# Changing a minibinder against a RepB replication initiator

The surface this binder covers is built mostly from helices and their connecting loops, and it mixes apolar side chains with polar and charged ones. It belongs to a RepB family plasmid replication initiator protein from Psychrobacter, possibly a single domain of it. The binder has 66 residues and three helices.

Target sequence: MSSKKSKNEVVKTHRLNTALQKLSLAEIRLMQLAIIDARETGTGIDTVTPLPIHASRYAEAFGVTRQTAYEVLIDAETSLFKRYFTFLDERDGKPVKSHWVSQAKYLDDEAIIEIMLTPAVVKEITRIDAIEAKTLFTRFAL

Starting binder: MSLEEAKRNFFRAAAKIKGKPDSEVSQEELDEFKQSAEDYAEAHEKKYGSGSDALLFFLMYASLIL

Structure prediction before any mutation:
Amino acid sequence: MSSKKSKNEVVKTHRLNTALQKLSLAEIRLMQLAIIDARETGTGIDTVTPLPIHASRYAEAFGVTRQTAYEVLIDAETSLFKRYFTFLDERDGKPVKSHWVSQAKYLDDEAIIEIMLTPAVVKEITRIDAIEAKTLFTRFAL
Amino acid sequence: MSLEEAKRNFFRAAAKIKGKPDSEVSQEELDEFKQSAEDYAEAHEKKYGSGSDALLFFLMYASLIL
């Protein structure tokens, strides 16, 4: 076990928290909308089922037109598609690079963006759900 | 910073962003939120030893939509 400072710096550099710090607000909100949809529909989040992101959800939440919301979300997804992050492999502690999104499809007529999340993102979302969902959901729903 | 103080700072910063379209959130408000989220994650890790990335992601989830 090497120095605590060295391990803490590596953990921060490779962790999803560091990657989240680099995201724009629109990119963060894009991810949140995908997660909320999955929770509300009772569907799981996996790497093979497209997640529909409805511009109407953003428009309703933030008081803008559906077309404005769609444009914001397309811009966010386009930027997010280019991003990568690193994390430590739990098996051996070695760094792994991953993207956030592996595929995106734009349904202009419906103002829906369909995305597929990468395995690393799915694993973290599933982990978050298991650890904190009931406590934080209850607190923020109030 | 204590975990309780970090939580209060995070919720206060999130409240400045909640319900605002992206165009109405200043860079200063976003930077404050991101810093408070990191402070919360660090305080949580100090107290409980791990899980800071998962907690941070979930907290951003809840605070930005509601």

All structures and binding outcomes here are computed, and none comes from an experiment. Each mutant makes one change to the running best, initially the starting binder, and is compared with it.

## D22→F

Q: Binder loop residue D22 forms a salt bridge with target R29, hydrogen-bonds to A26 and Y58, and rests on L25. What does phenylalanine do here?

A: It is heavily disfavored by the calculation. No reliable bound structure emerges, probably because the ring cannot replace the carboxylate's polar bonds.

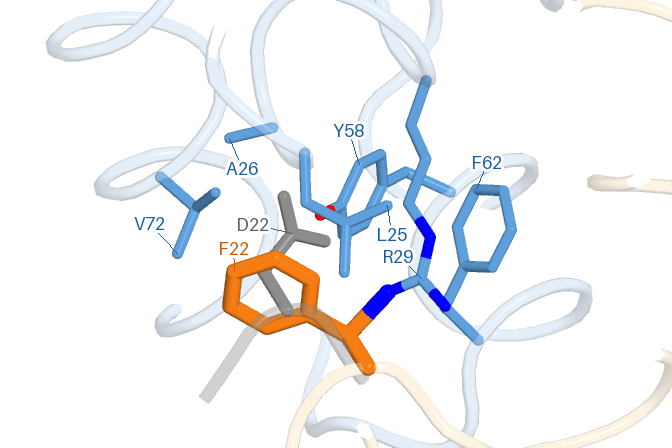
D22→F beside target A26, R29 and Y58, with the old side chain gray, the new one orange and target residues blue. Throughout, dashed lines are the polar contacts of just the one model drawn; the description keeps to bonds found in a majority of the models.

## E38→D

Q: E38, in the binder's second helix, only grazes target N17 and Q21. How does a shorter acid fare?

A: It performs about equally in silico, so E38 stays. D38 hydrogen-bonds to N17, apparently for little net gain.

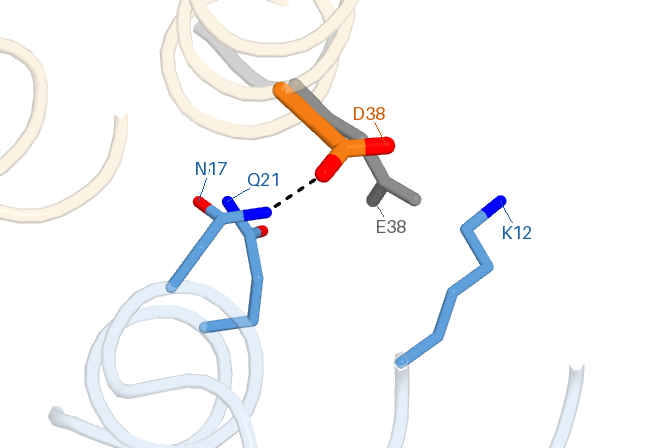
E38→D with target K12, N17 and Q21.

## L30→T

Q: L30, in the binder's second helix, lies against target L25. What follows from threonine?

A: This mutant underperforms in silico. T30 hardly reaches L25, and binder D22 loses its bond to the A26 backbone. A small polar residue probably covers this apolar spot too poorly.

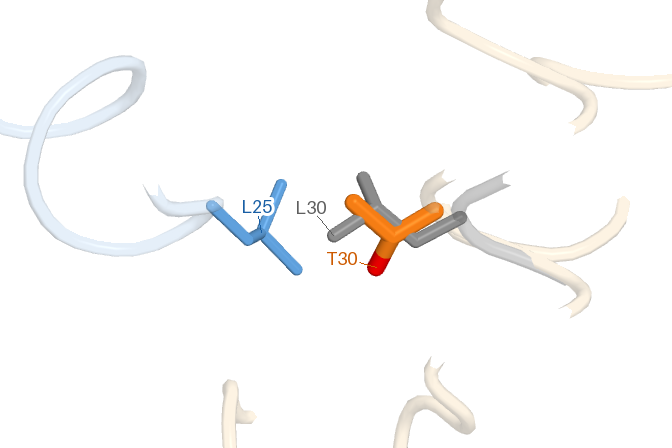
L30→T with target L25.

## K34→L

Q: K34, also in the binder's second helix, leans on target Q21 and hydrogen-bonds to the Q21 and L23 backbone. How does leucine compare?

A: The calculation disfavors it. L34 still touches Q21 but forms no hydrogen bonds, suggesting that lysine's amino group matters.

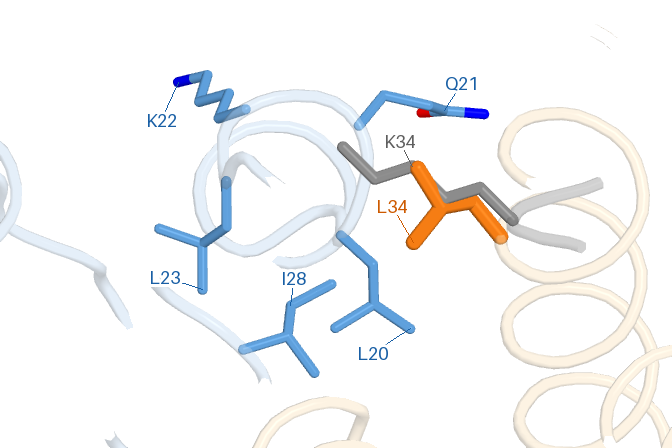
K34→L with target L20, Q21 and L23.

## L30→F

Q: What if binder L30, the neighbor of target L25, becomes phenylalanine?

A: The calculation rates the two alike, and L30 stays. The binder shifts and F30 touches S24, L25 and I28, while binder K34 loses its bond to L23. Covering L25 seems to suffice, with extra bulk adding little.

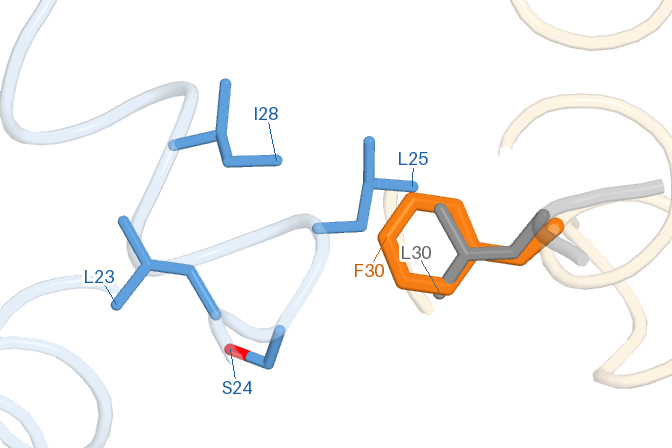
L30→F with target S24, L25 and I28.

## D22→W

Q: Binder D22 bonds to target A26, R29 and Y58. How does tryptophan do in its place?

A: It underperforms severely in silico. As with phenylalanine, the complex cannot be placed with confidence, which points to a need for a compact acid.

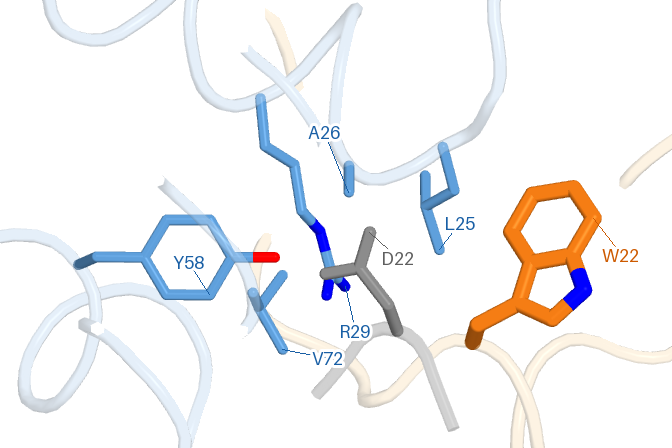
D22→W with target A26, R29 and Y58.

## E42→N

Q: E42, in the binder's second helix, has no lasting target contact. Does neutral asparagine make a difference?

A: The prediction hardly moves, and E42 is kept. N42 also stays clear of the target, which likely explains the indifference.

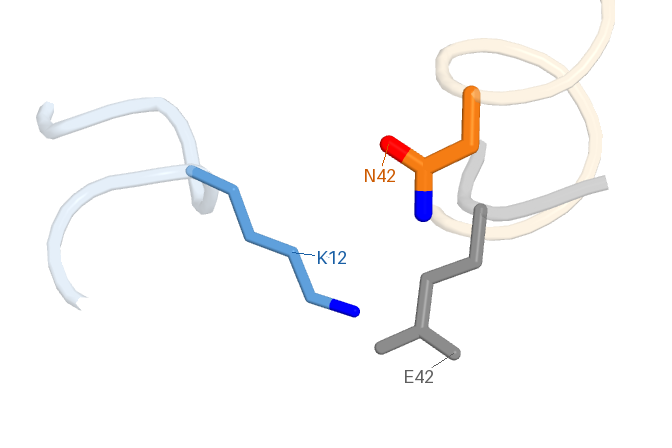
E42→N with target K12.

## K34→F

Q: Binder K34 hydrogen-bonds to the backbone of target Q21 and L23. What happens with an aromatic ring there?

A: The mutant is strongly disfavored by the calculation. F34 meets L20 and I28, but the hydrogen bonds vanish, the binder moves, and its D22 leaves A26. Apolar contact apparently cannot repay those losses.

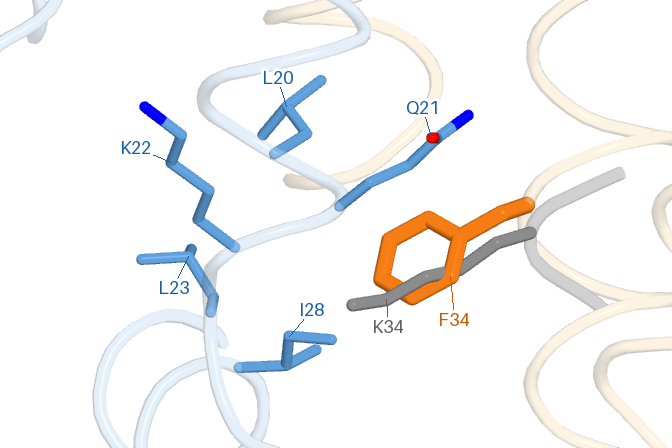
K34→F with target L20, Q21, L23 and I28.

## E38→L

Q: Binder E38 brushes target N17 and Q21. How does leucine fare?

A: It outperforms in silico, and this mutant becomes the running best. L38 settles against N17 and L20. The binder repositions, bringing its K34 onto I28 and its A54 backbone into a bond with E124, while its D22 leaves A26. An apolar side chain probably suits the surface around L20 better than an acid.

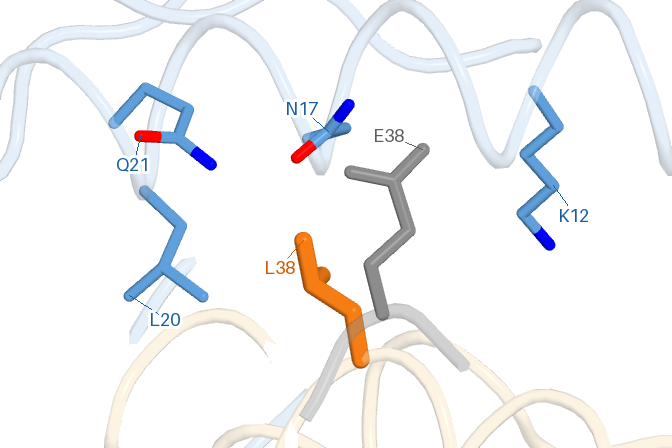
E38→L with target N17, L20 and Q21.

## L38→F

Q: Binder L38 now sits against target N17 and L20. What does the larger phenylalanine do?

A: The calculation disfavors this change. F38 keeps only N17, and the binder shifts, losing the K34 and A54 contacts that came with leucine. The ring may be the wrong shape to nestle against L20.

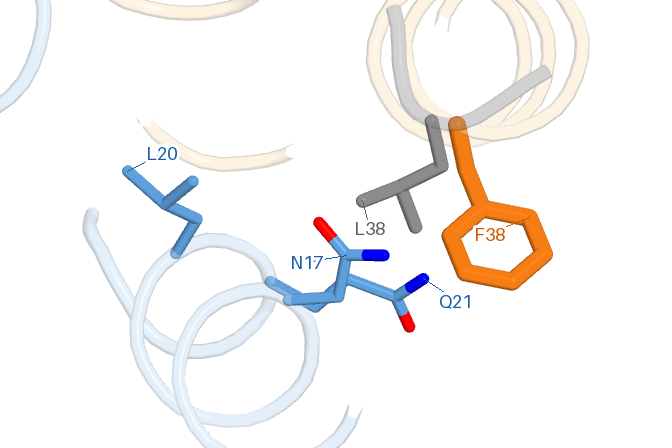
L38→F with target N17, L20 and Q21.

## Y61→A

Q: In the running best, Y61 of the binder's third helix lies across target I35, I36 and R39. What comes of trimming it to alanine?

A: The mutant underperforms in silico. A61 merely skims Q32, the binder moves, and its F57 leaves I35. A methyl group is probably too small to cover the isoleucines.

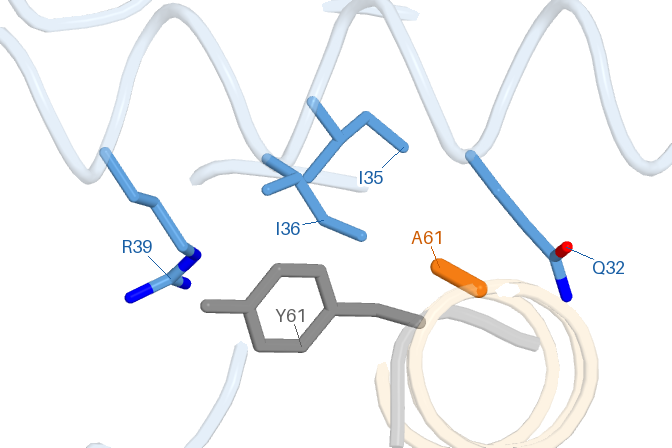
Y61→A with target Q32, I35, I36 and R39.

## L66→F

Q: The binder's last residue, L66, makes no persistent target contact. How is phenylalanine received?

A: It is disfavored by the calculation. F66 reaches target A61, but binder K34 leaves I28 and binder F57 leaves I35. The new contact may come at the expense of more useful ones.

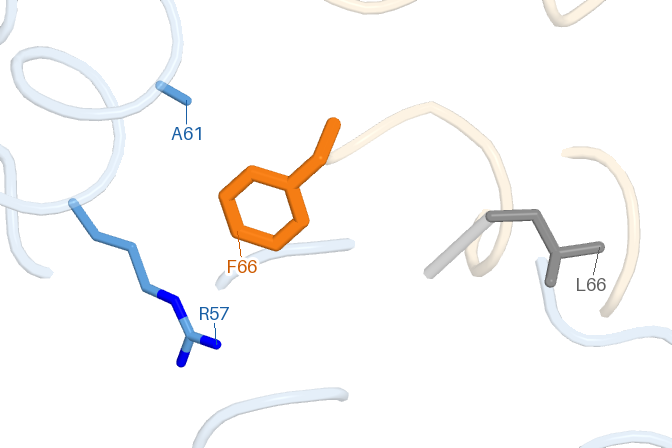
L66→F with target R57 and A61, the old binder overlaid on the new pose.

## F11→I

Q: F11, in the binder's first helix, touches target L142 in the running best. What does isoleucine do?

A: The result is a computed tie, and F11 remains. I11 touches F140 instead, so one apolar contact near the target's end seems as good as another.

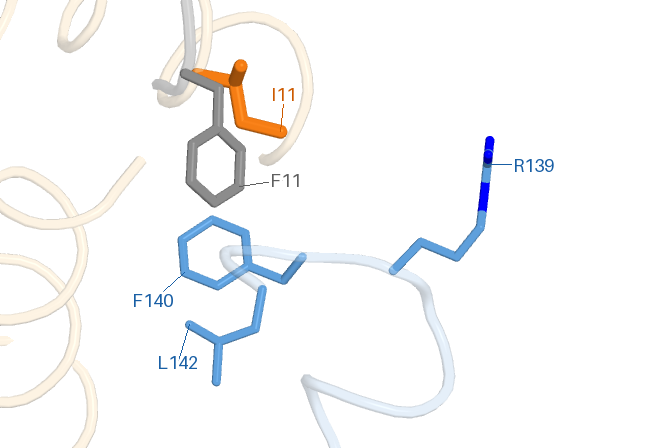
F11→I with target R139, F140 and L142.

## G49→D

Q: G49, in the loop before the binder's third helix, has no regular target partner. What is the effect of aspartate?

A: It underperforms in silico. D49 finds no partner either, yet the binder shifts and loses contacts with target I28, I35 and I36. No direct contact explains this, though the turn may need glycine's flexibility.

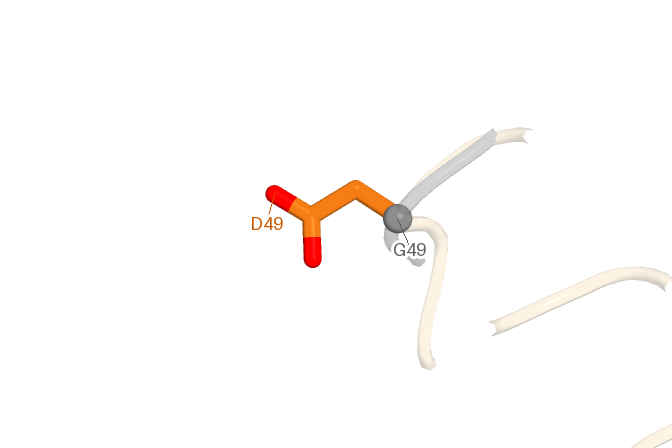
G49→D, with no target residue near enough to draw.

## K20→Y

Q: Binder loop residue K20 hydrogen-bonds to target R29 through its backbone. How does tyrosine compare?

A: The calculation disfavors it. The backbone bond survives, but the binder moves, giving up contacts with target I28 and E124. The local contacts do not reveal why.

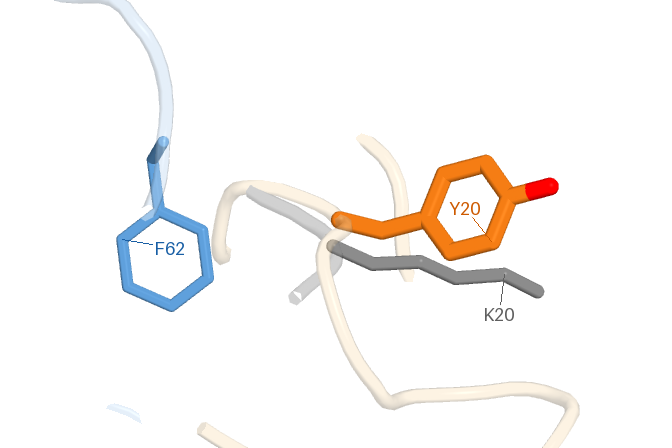
K20→Y with target F62.

## D53→L

Q: In the running best, D53 of the binder's third helix touches target L16 and sits near E124. What does leucine do here?

A: It is favored by the calculation and joins L38 in the running best. L53 lies against L16, F87 and E124. The likely benefit is twofold: repulsion between the acids disappears, and an apolar patch gains an apolar partner.

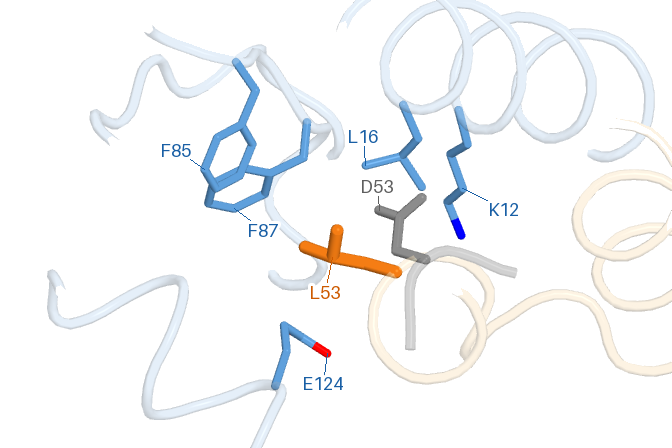
D53→L with target L16, F87 and E124.

## V25→F

Q: Binder loop residue V25 rests on target L25. How does phenylalanine fare?

A: This mutant underperforms by a wide margin in silico. F25 still touches L25, but the binder's third helix trades contacts with I35, I36 and I131 for ones with I28 and M31. The ring's bulk may disturb how the binder sits, although its own contact does not explain so large a drop.

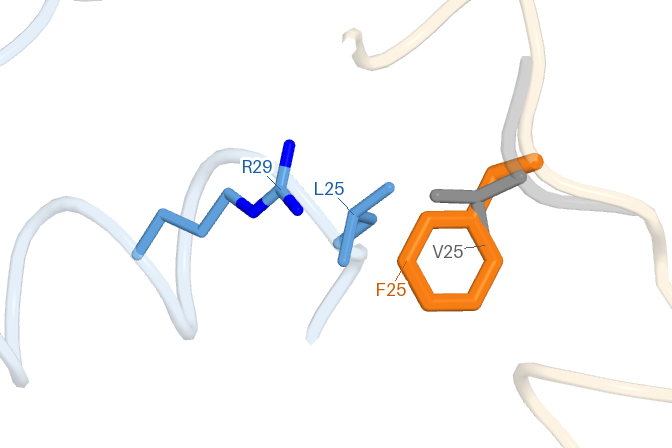
V25→F with target L25 and R29.

## The resulting design

The best design carries E38→L and D53→L. It far outperforms the starting binder in silico, and its interface is predicted with confidence.

Final binder: MSLEEAKRNFFRAAAKIKGKPDSEVSQEELDEFKQSALDYAEAHEKKYGSGSLALLFFLMYASLIL

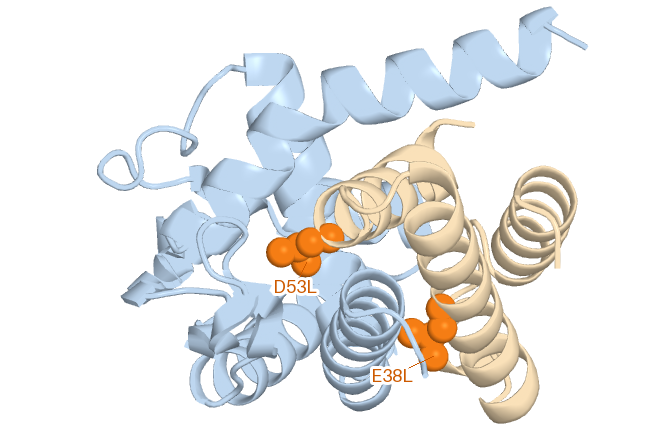
The final complex, with the target pale blue, the binder pale orange and the side chains that differ from the start as orange spheres.

## What this target wants from a binder

The predictions favor polar anchors alongside well-fitted apolar side chains. The anchors are binder D22, paired with target R29 and Y58, and binder K34, bonded to the backbone of Q21 and L23. Leucine is preferred at binder position 38, against N17 and L20, and at 53, against L16 and F87.

Target L25 is best met by a compact residue such as valine at binder position 25 and by leucine or phenylalanine at 30. Position 61 appears to need a large side chain such as tyrosine over I35, I36 and R39. Binder F57, F58, M60 and L64 also line the modelled interface, though no mutant tests them.

The calculations argue against aromatic rings at binder positions 22, 25 and 34 above all, and also at 20, 38 and 66. They likewise disfavor leucine at 34, smaller residues at 30 or 61, aspartate in place of G49, and an acid at 53 facing target E124.